Student: The target is a DUF4442 domain-containing protein from Flavobacteriales: MAKRKTLTQWRWMLRIMGWWYIPLIGYVRPRLELIDDEKAVLSIRLRRRTRNHLKSMYFGSLAVGADVAAGLHAFYFSDELGVKPSFVFKSMQATFHKRAMSTVYFTSNEGIKVKELVLLAQQTGERQNLFVTVEATSEGESVATFLMEISVRLSDL

The starting minibinder is: QEDEEEEELFEEMDEEMEKFFDKVEENDSEKSREAMEEFMAMFAKFMDALENGSDNVEKFAKAFIEFMKEMEKLLQ

This is the structural model for those sequences.
């Protein structure tokens, strides 16, 4: 029985990605709120570093949130298999519904689909693609919807 | 309570990481290269503790913060 990483461990892993691998993500300071097999939720606070000139959430900060939220399950399930994914985004579509005037939460509810994708990548040894929807909400209201196309290969057996 | 303490630790680490890298990048010296080598060694230990689910992750994080503060003084 494989031992799962805790929420605290994943929070540190996200911070490390921001410090070492992708400093732009680190600058935005996303916080992982929840991750399980079905759902991943992270938040980005509205601060000087994440806002635009109108004091709402900068769309680039929203894109970072969608980036992280869409990709987390690929790493989550690859970690359970003891392998590292080769992960990229092939496309991104965003619809902005309203300005975000406070903390934004980024939710993916498609963890099971990502699990199936990772297992298929392992089984076939081939790169697999999937569209993941990320909903960005602020104060309970949708502020943006992202359609993120992830692309995953498991090259290290 | 645990989340608040964890977030404070994250924020302190964010600040010290930024300061440390700024100092190292500004100061191309033997001291800066040695500091980076020690940083990498401590980072590897922290990563190992984190990946193995060690109860000592916060202890390693705090030690790492203190290391960076010490190096900031030496690299002035």
């Amino acid at each position: 029985m494989a031992k799962r990483k805790t929420l605290t461990q994943w929070r540190w892993m996200l911070r490390i990605m921001g410090w070492w691998y992708i400093p732009l993500i680190g600058y935005v300071r996303p916080r992982l709120e929840l991750i399980d097999d079905e759902k991943a939720v992270l938040s980005i606070r509205l601060r000087r570093r994440t806002r635009n000139h109108l004091k709402s959430m900068y769309f680039g900060s929203l894109a970072v949130g969608a980036d992280v939220a869409a990709g987390l399950h690929a790493f989550y399930f690859s970690d359970e298999l003891g392998v590292k994914p080769s992960f990229v985004f092939k496309s991104m579509q965003a619809t902005f519904h309203k300005r975000a005037m406070s903390t934004v939460y980024f939710t993916s509810n498609e963890g099971i689909k990502v699990k199936e994708l990772v297992l298929l990548a392992q089984q076939t040894g081939e790169r697999q693609n999937l569209f993941v929807t990320v909903e960005a909400t602020s104060e309970g209201e949708s502020v943006a919807t992202f359609l993120m196309e992830i692309s995953v290969r498991l090259s290290d057996l | 309570q645990e989340d608040e303490e964890e977030e404070e630790l994250f924020e302190e680490m964010d600040e010290e990481m930024e300061k440390f890298f700024d100092k190292v990048e500004e100061n191309d010296s033997e001291k800066s290269r040695e500091a980076m080598e020690e940083f990498m060694a401590m980072f590897a230990k922290f990563m190992d503790a984190l990946e193995n689910g060690s109860d000592n992750v916060e202890k390693f994080a705090k030690a790492f913060i203190e290391f960076m503060k010490e190096m900031e003084k030496l690299l002035q």

Where do they meet?

Tutor: The binder's three helices gather around the target's helical W12, I16, W19 and W20, while acidic residues on helix 1 face target R11, R15, R29, R31 and R47. All structures and effects here come from computation, not experiment. The best design so far is the template, against which each mutant is compared.

Student: Binder L50, on helix 2, touches target Q9, W12 and M13. Is L50F a predicted gain, loss or neutral?

Tutor: A loss. No reliable pose emerges, perhaps because the ring is too bulky here.

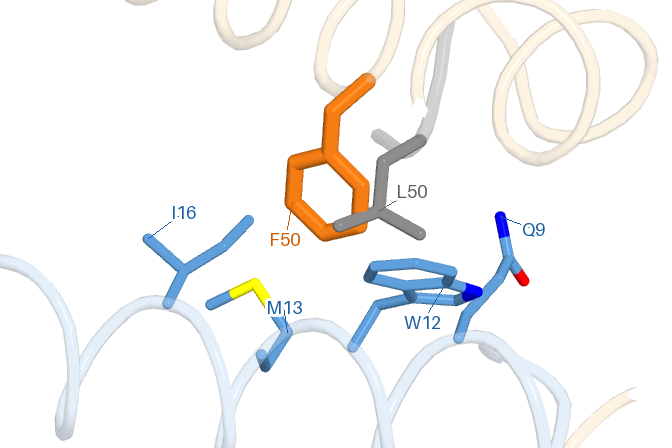
L50F near target Q9, W12, M13 and I16, with the old side chain gray, the new one orange and target residues blue. Only one of the repeated predictions is pictured each time, with dashes for its possible hydrogen bonds; the text goes by what most predictions agree on, which may be fewer bonds.

Student: Binder F10, on helix 1, rests against target R11, W12 and R15. Is F10H expected to bind worse?

Tutor: No, far better, and it becomes the template. Histidine keeps those partners, and binder E6 gains a salt bridge to target R31. A smaller, polar ring may suit the flanking arginines.

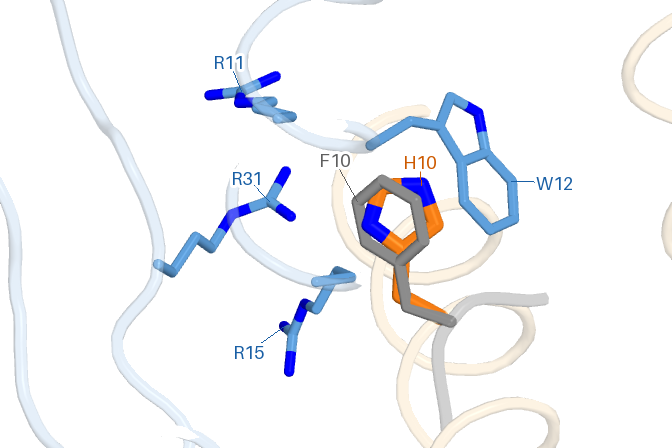
F10H with target R11, W12, R15 and R31.

Student: Binder M13, on helix 1, contacts target W12 and W19. With M13Y, should we expect improvement?

Tutor: No, expect a large decline. Tyrosine trades W19 for target R15, suggesting that a rigid ring fits poorly where methionine can bend.

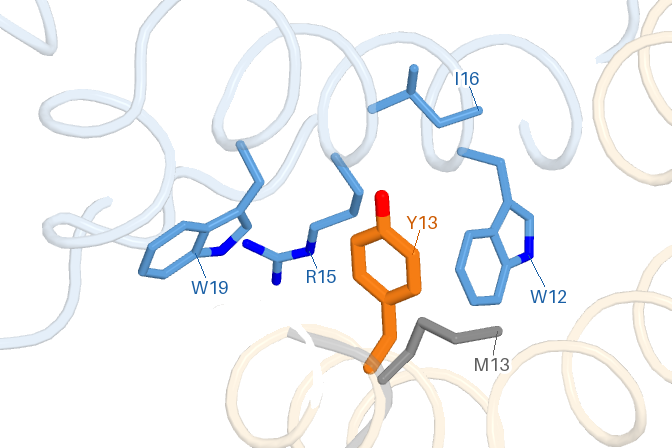
M13Y with target W12, R15, I16 and W19.

Student: Binder F46, on helix 2, also touches target W12 and W19. Would predicted binding be better or worse after F46H?

Tutor: Worse. Histidine hydrogen-bonds to W12 but loses W19, the pose shifts, and several salt bridges break. This spot probably prefers a nonpolar ring.

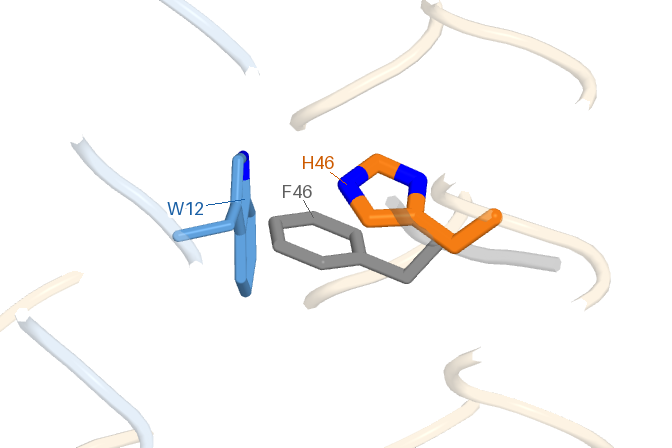
F46H with target W12.

Student: Binder E51, on helix 2, only grazes target Q9. How would you label E51K?

Tutor: Predicted neutral, so the template stays. Lysine also just brushes Q9, which may be why the charge matters little.

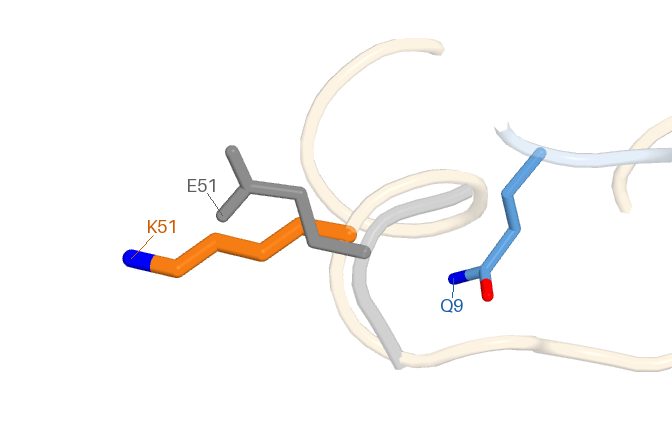
E51K with target Q9.

Student: Binder M47, on helix 2, lies against target I16. Is M47F predicted to bind worse?

Tutor: No, about equally, and M47 stays. Phenylalanine keeps I16 and adds target M13, so there seems to be room, but no reward for filling it.

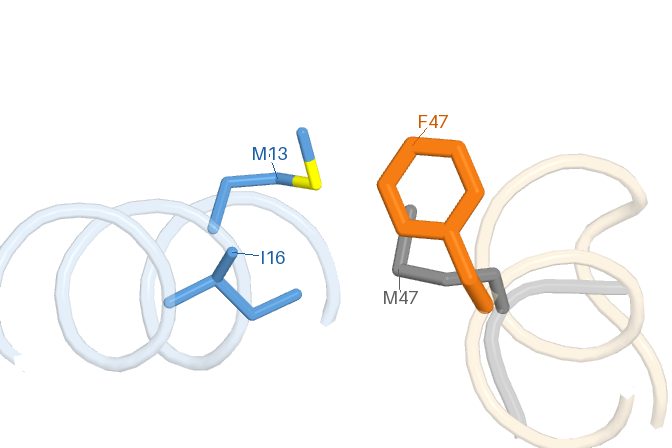
M47F with target M13 and I16.

Student: Binder M17, on helix 1, leans on target W19. Should we expect M17K to help?

Tutor: No, expect a decline. Lysine still touches W19 and hydrogen-bonds to its backbone, but salt bridges along helix 1 rearrange. A positive charge may be unwelcome near so many target arginines.

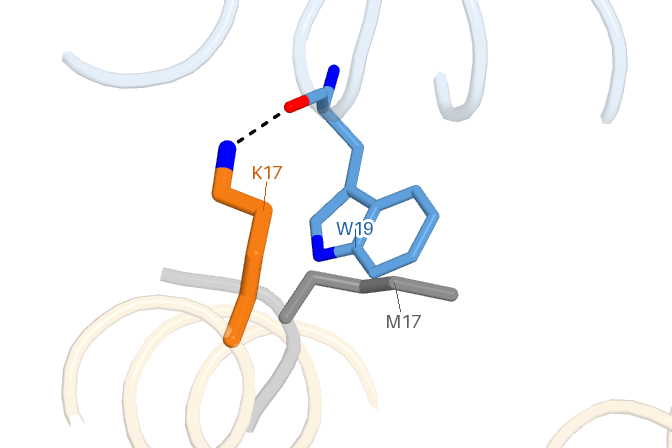
M17K with target W19.

Student: Binder F39, on helix 2, meets target W20. Is F39L better or worse in the model?

Tutor: Far worse. Leucine still reaches W20, so the contacts hardly explain it. The ring might also support the binder's own core.

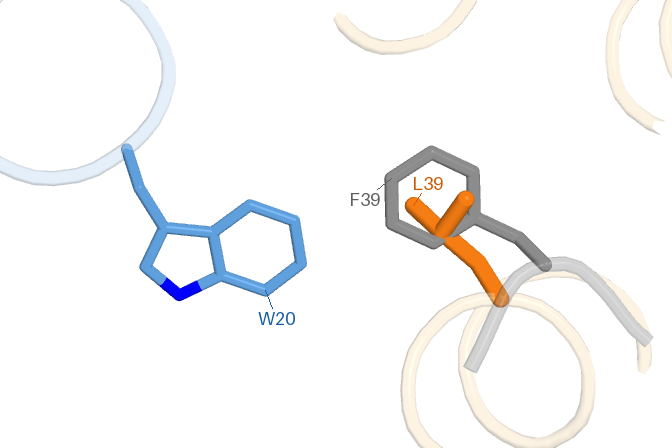
F39L with target W20.

Student: Binder E15, on helix 1, is just within reach of target R29. Is E15R a gain, loss or neutral?

Tutor: A predicted loss. The arginine finds no lasting partner and is plausibly repelled by this positive surface.

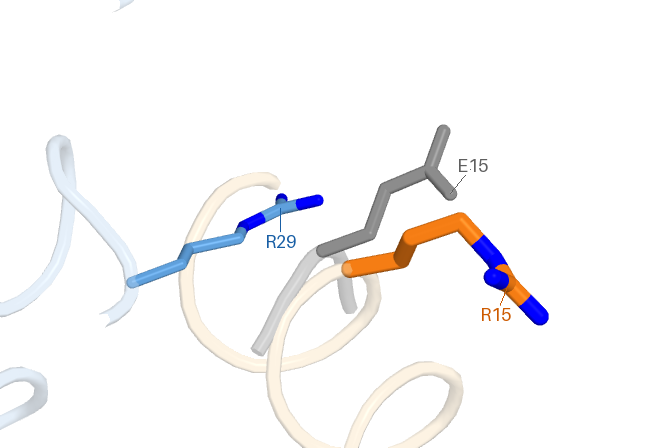
E15R with target R29.

Student: In the template, binder L50 touches target Q9 and W12, with a backbone hydrogen bond to Q9. Is L50Q expected to bind worse?

Tutor: Yes, far worse, with no trustworthy pose. Glutamine is near leucine in size, so its polarity is the likely trouble.

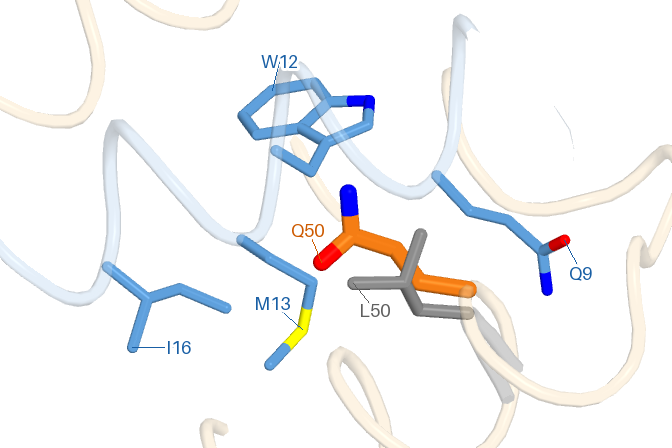
L50Q with target Q9, W12, M13 and I16.

Student: Binder D14, on helix 1, forms salt bridges with target R15 and R29 and a hydrogen bond to W19. If we introduce D14E, should we expect improvement?

Tutor: No, expect a steep decline. Glutamate keeps the R29 bridge and touches W19, but loses the hydrogen bond and the R15 bridge. The extra carbon probably carries its oxygens too far.

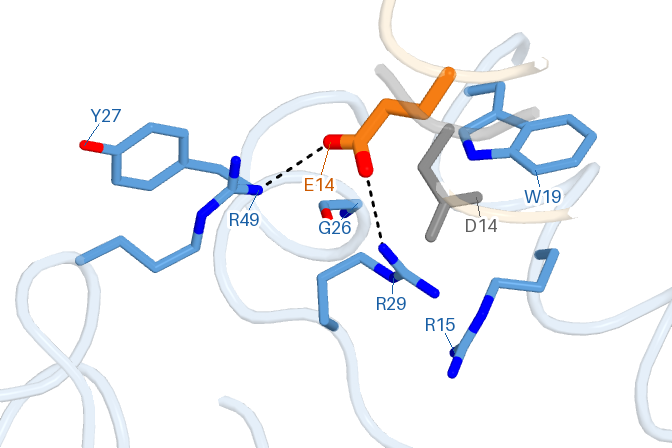
D14E with target R15, W19, R29 and their neighbours.

Student: Binder E11, on helix 1, pairs with target R47. Is predicted binding better or worse after E11R?

Tutor: Worse. That salt bridge disappears and the arginine makes no stable contact, presumably because like charges now face each other.

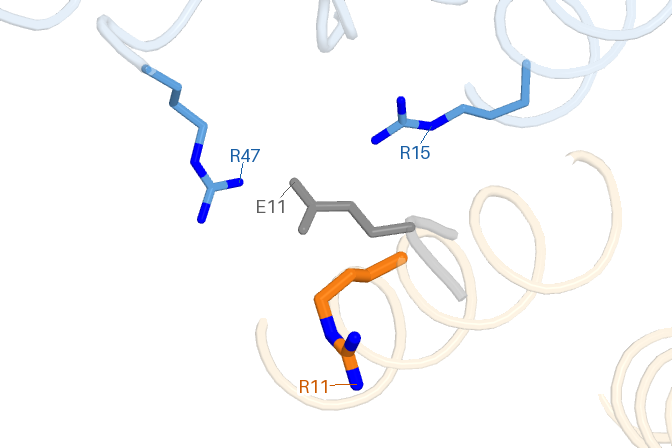
E11R with target R15 and R47.

Student: Back to binder M13, against target W12 and W19. What label does M13F get?

Tutor: A predicted loss, though smaller than with tyrosine. It too exchanges W19 for target R15, so the ring itself seems to be a problem, with tyrosine's hydroxyl adding to it.

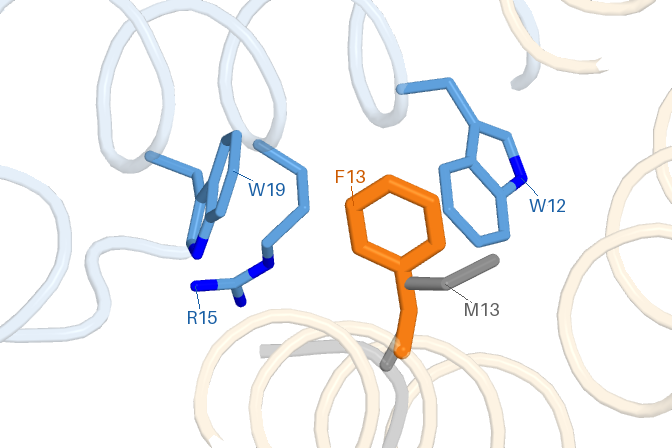
M13F with target W12, R15 and W19.

Student: Binder G53, in a loop, skims target Q9. Is G53D modelled to bind worse?

Tutor: Yes, worse. Aspartate hardly touches Q9 either, while binder E6 and E7 each lose a salt bridge. The local contacts don't explain that; the loop may need glycine's flexibility.

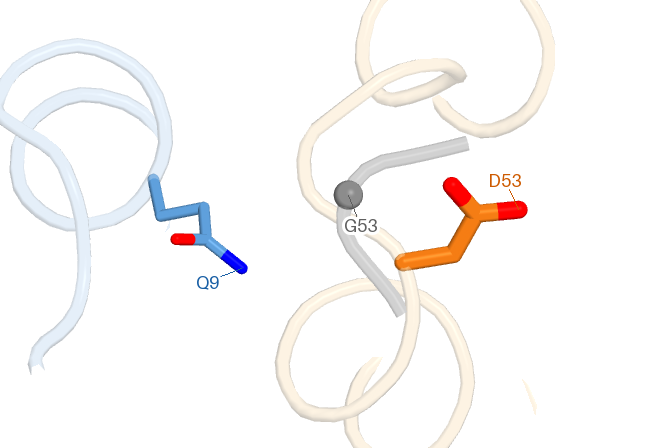
G53D with target Q9.

Student: Binder L50 still sits against target Q9 and W12. Should we expect improvement from L50V?

Tutor: Yes, improvement is expected, and this becomes the template. Valine keeps W12 and the backbone bond to Q9, and picks up target I16. Binder F46 also reaches I16, while binder M36 replaces F39 against target W20. A compact hydrophobic side chain may let helix 2 settle more snugly.

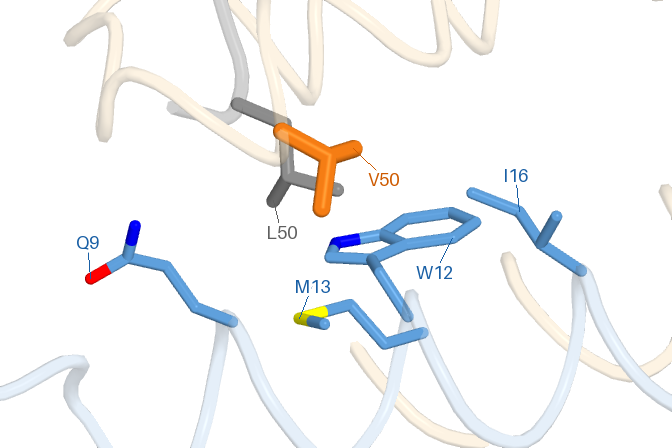
L50V with target Q9, W12, M13 and I16.

Student: Binder V50 now touches target W12 and I16. Would V50A be predicted better or worse?

Tutor: Far worse. Alanine only brushes target T6 and Q9, the pose moves, and binder D3 and E6 lose their bridges to target R11. One methyl group seems too little to anchor this end.

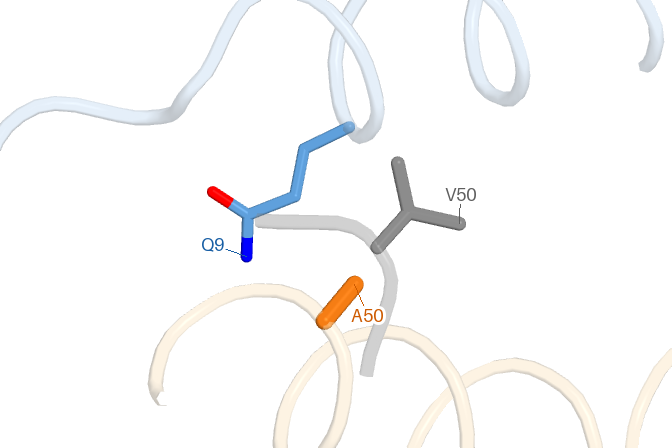
V50A with target Q9.

Student: Binder D14 retains its bridges to target R15 and R29 and its hydrogen bond to W19. Is D14S a gain, loss or neutral?

Tutor: A predicted gain, and it is carried forward. Serine gives up both bridges but keeps the hydrogen bond and nestles against W19 and R29, while binder E11 takes over pairing with R29. Considering glutamate's result, a short side chain that bonds to W19 seems to matter more than charge.

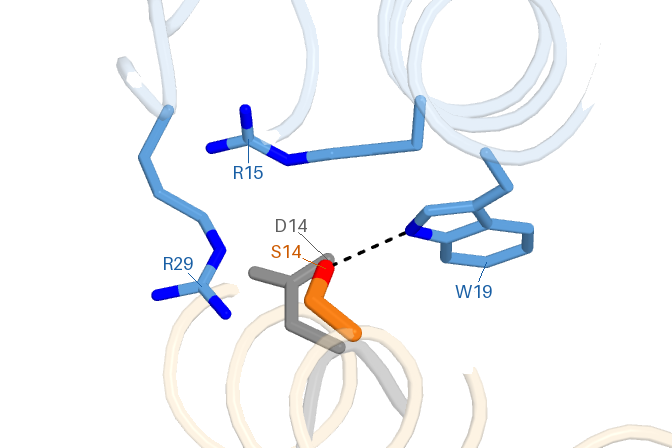
D14S with target R15, W19 and R29.

Student: Which design is best overall?

Tutor: The one combining F10H, L50V and D14S, which has a confidently modelled interface and is predicted to bind far better than the start: QEDEEEEELHEEMSEEMEKFFDKVEENDSEKSREAMEEFMAMFAKFMDAVENGSDNVEKFAKAFIEFMKEMEKLLQ

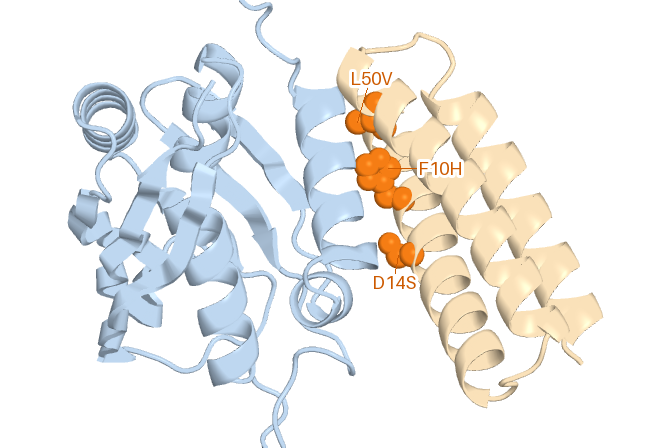
The final complex, with the target pale blue, the binder pale orange and side chains that differ from the start as orange spheres.

Student: So what does this target want from a binder?

Tutor: The predictions favor hydrophobic cover for target W12, I16, W19 and W20. On the binder, that means methionine at 13 and 17, phenylalanine at 39 and 46, and a medium-sized nonpolar residue at 50, where valine does best. Binder F21, M40 and F43 also cover W20, though their importance is untested.

Beside the target's arginines, they favor histidine at 10 and a short hydrogen-bonding residue at 14, ideally serine. Binder D3, E6, E7, E11 and E18 supply the salt bridges to those arginines. Position 47 tolerates phenylalanine, and 51 tolerates lysine.

They argue against positive charge at 11, 15 or 17, aromatic rings at 13, glutamate at 14, leucine at 39, histidine at 46, aspartate at 53, and anything bulky, polar or tiny at 50.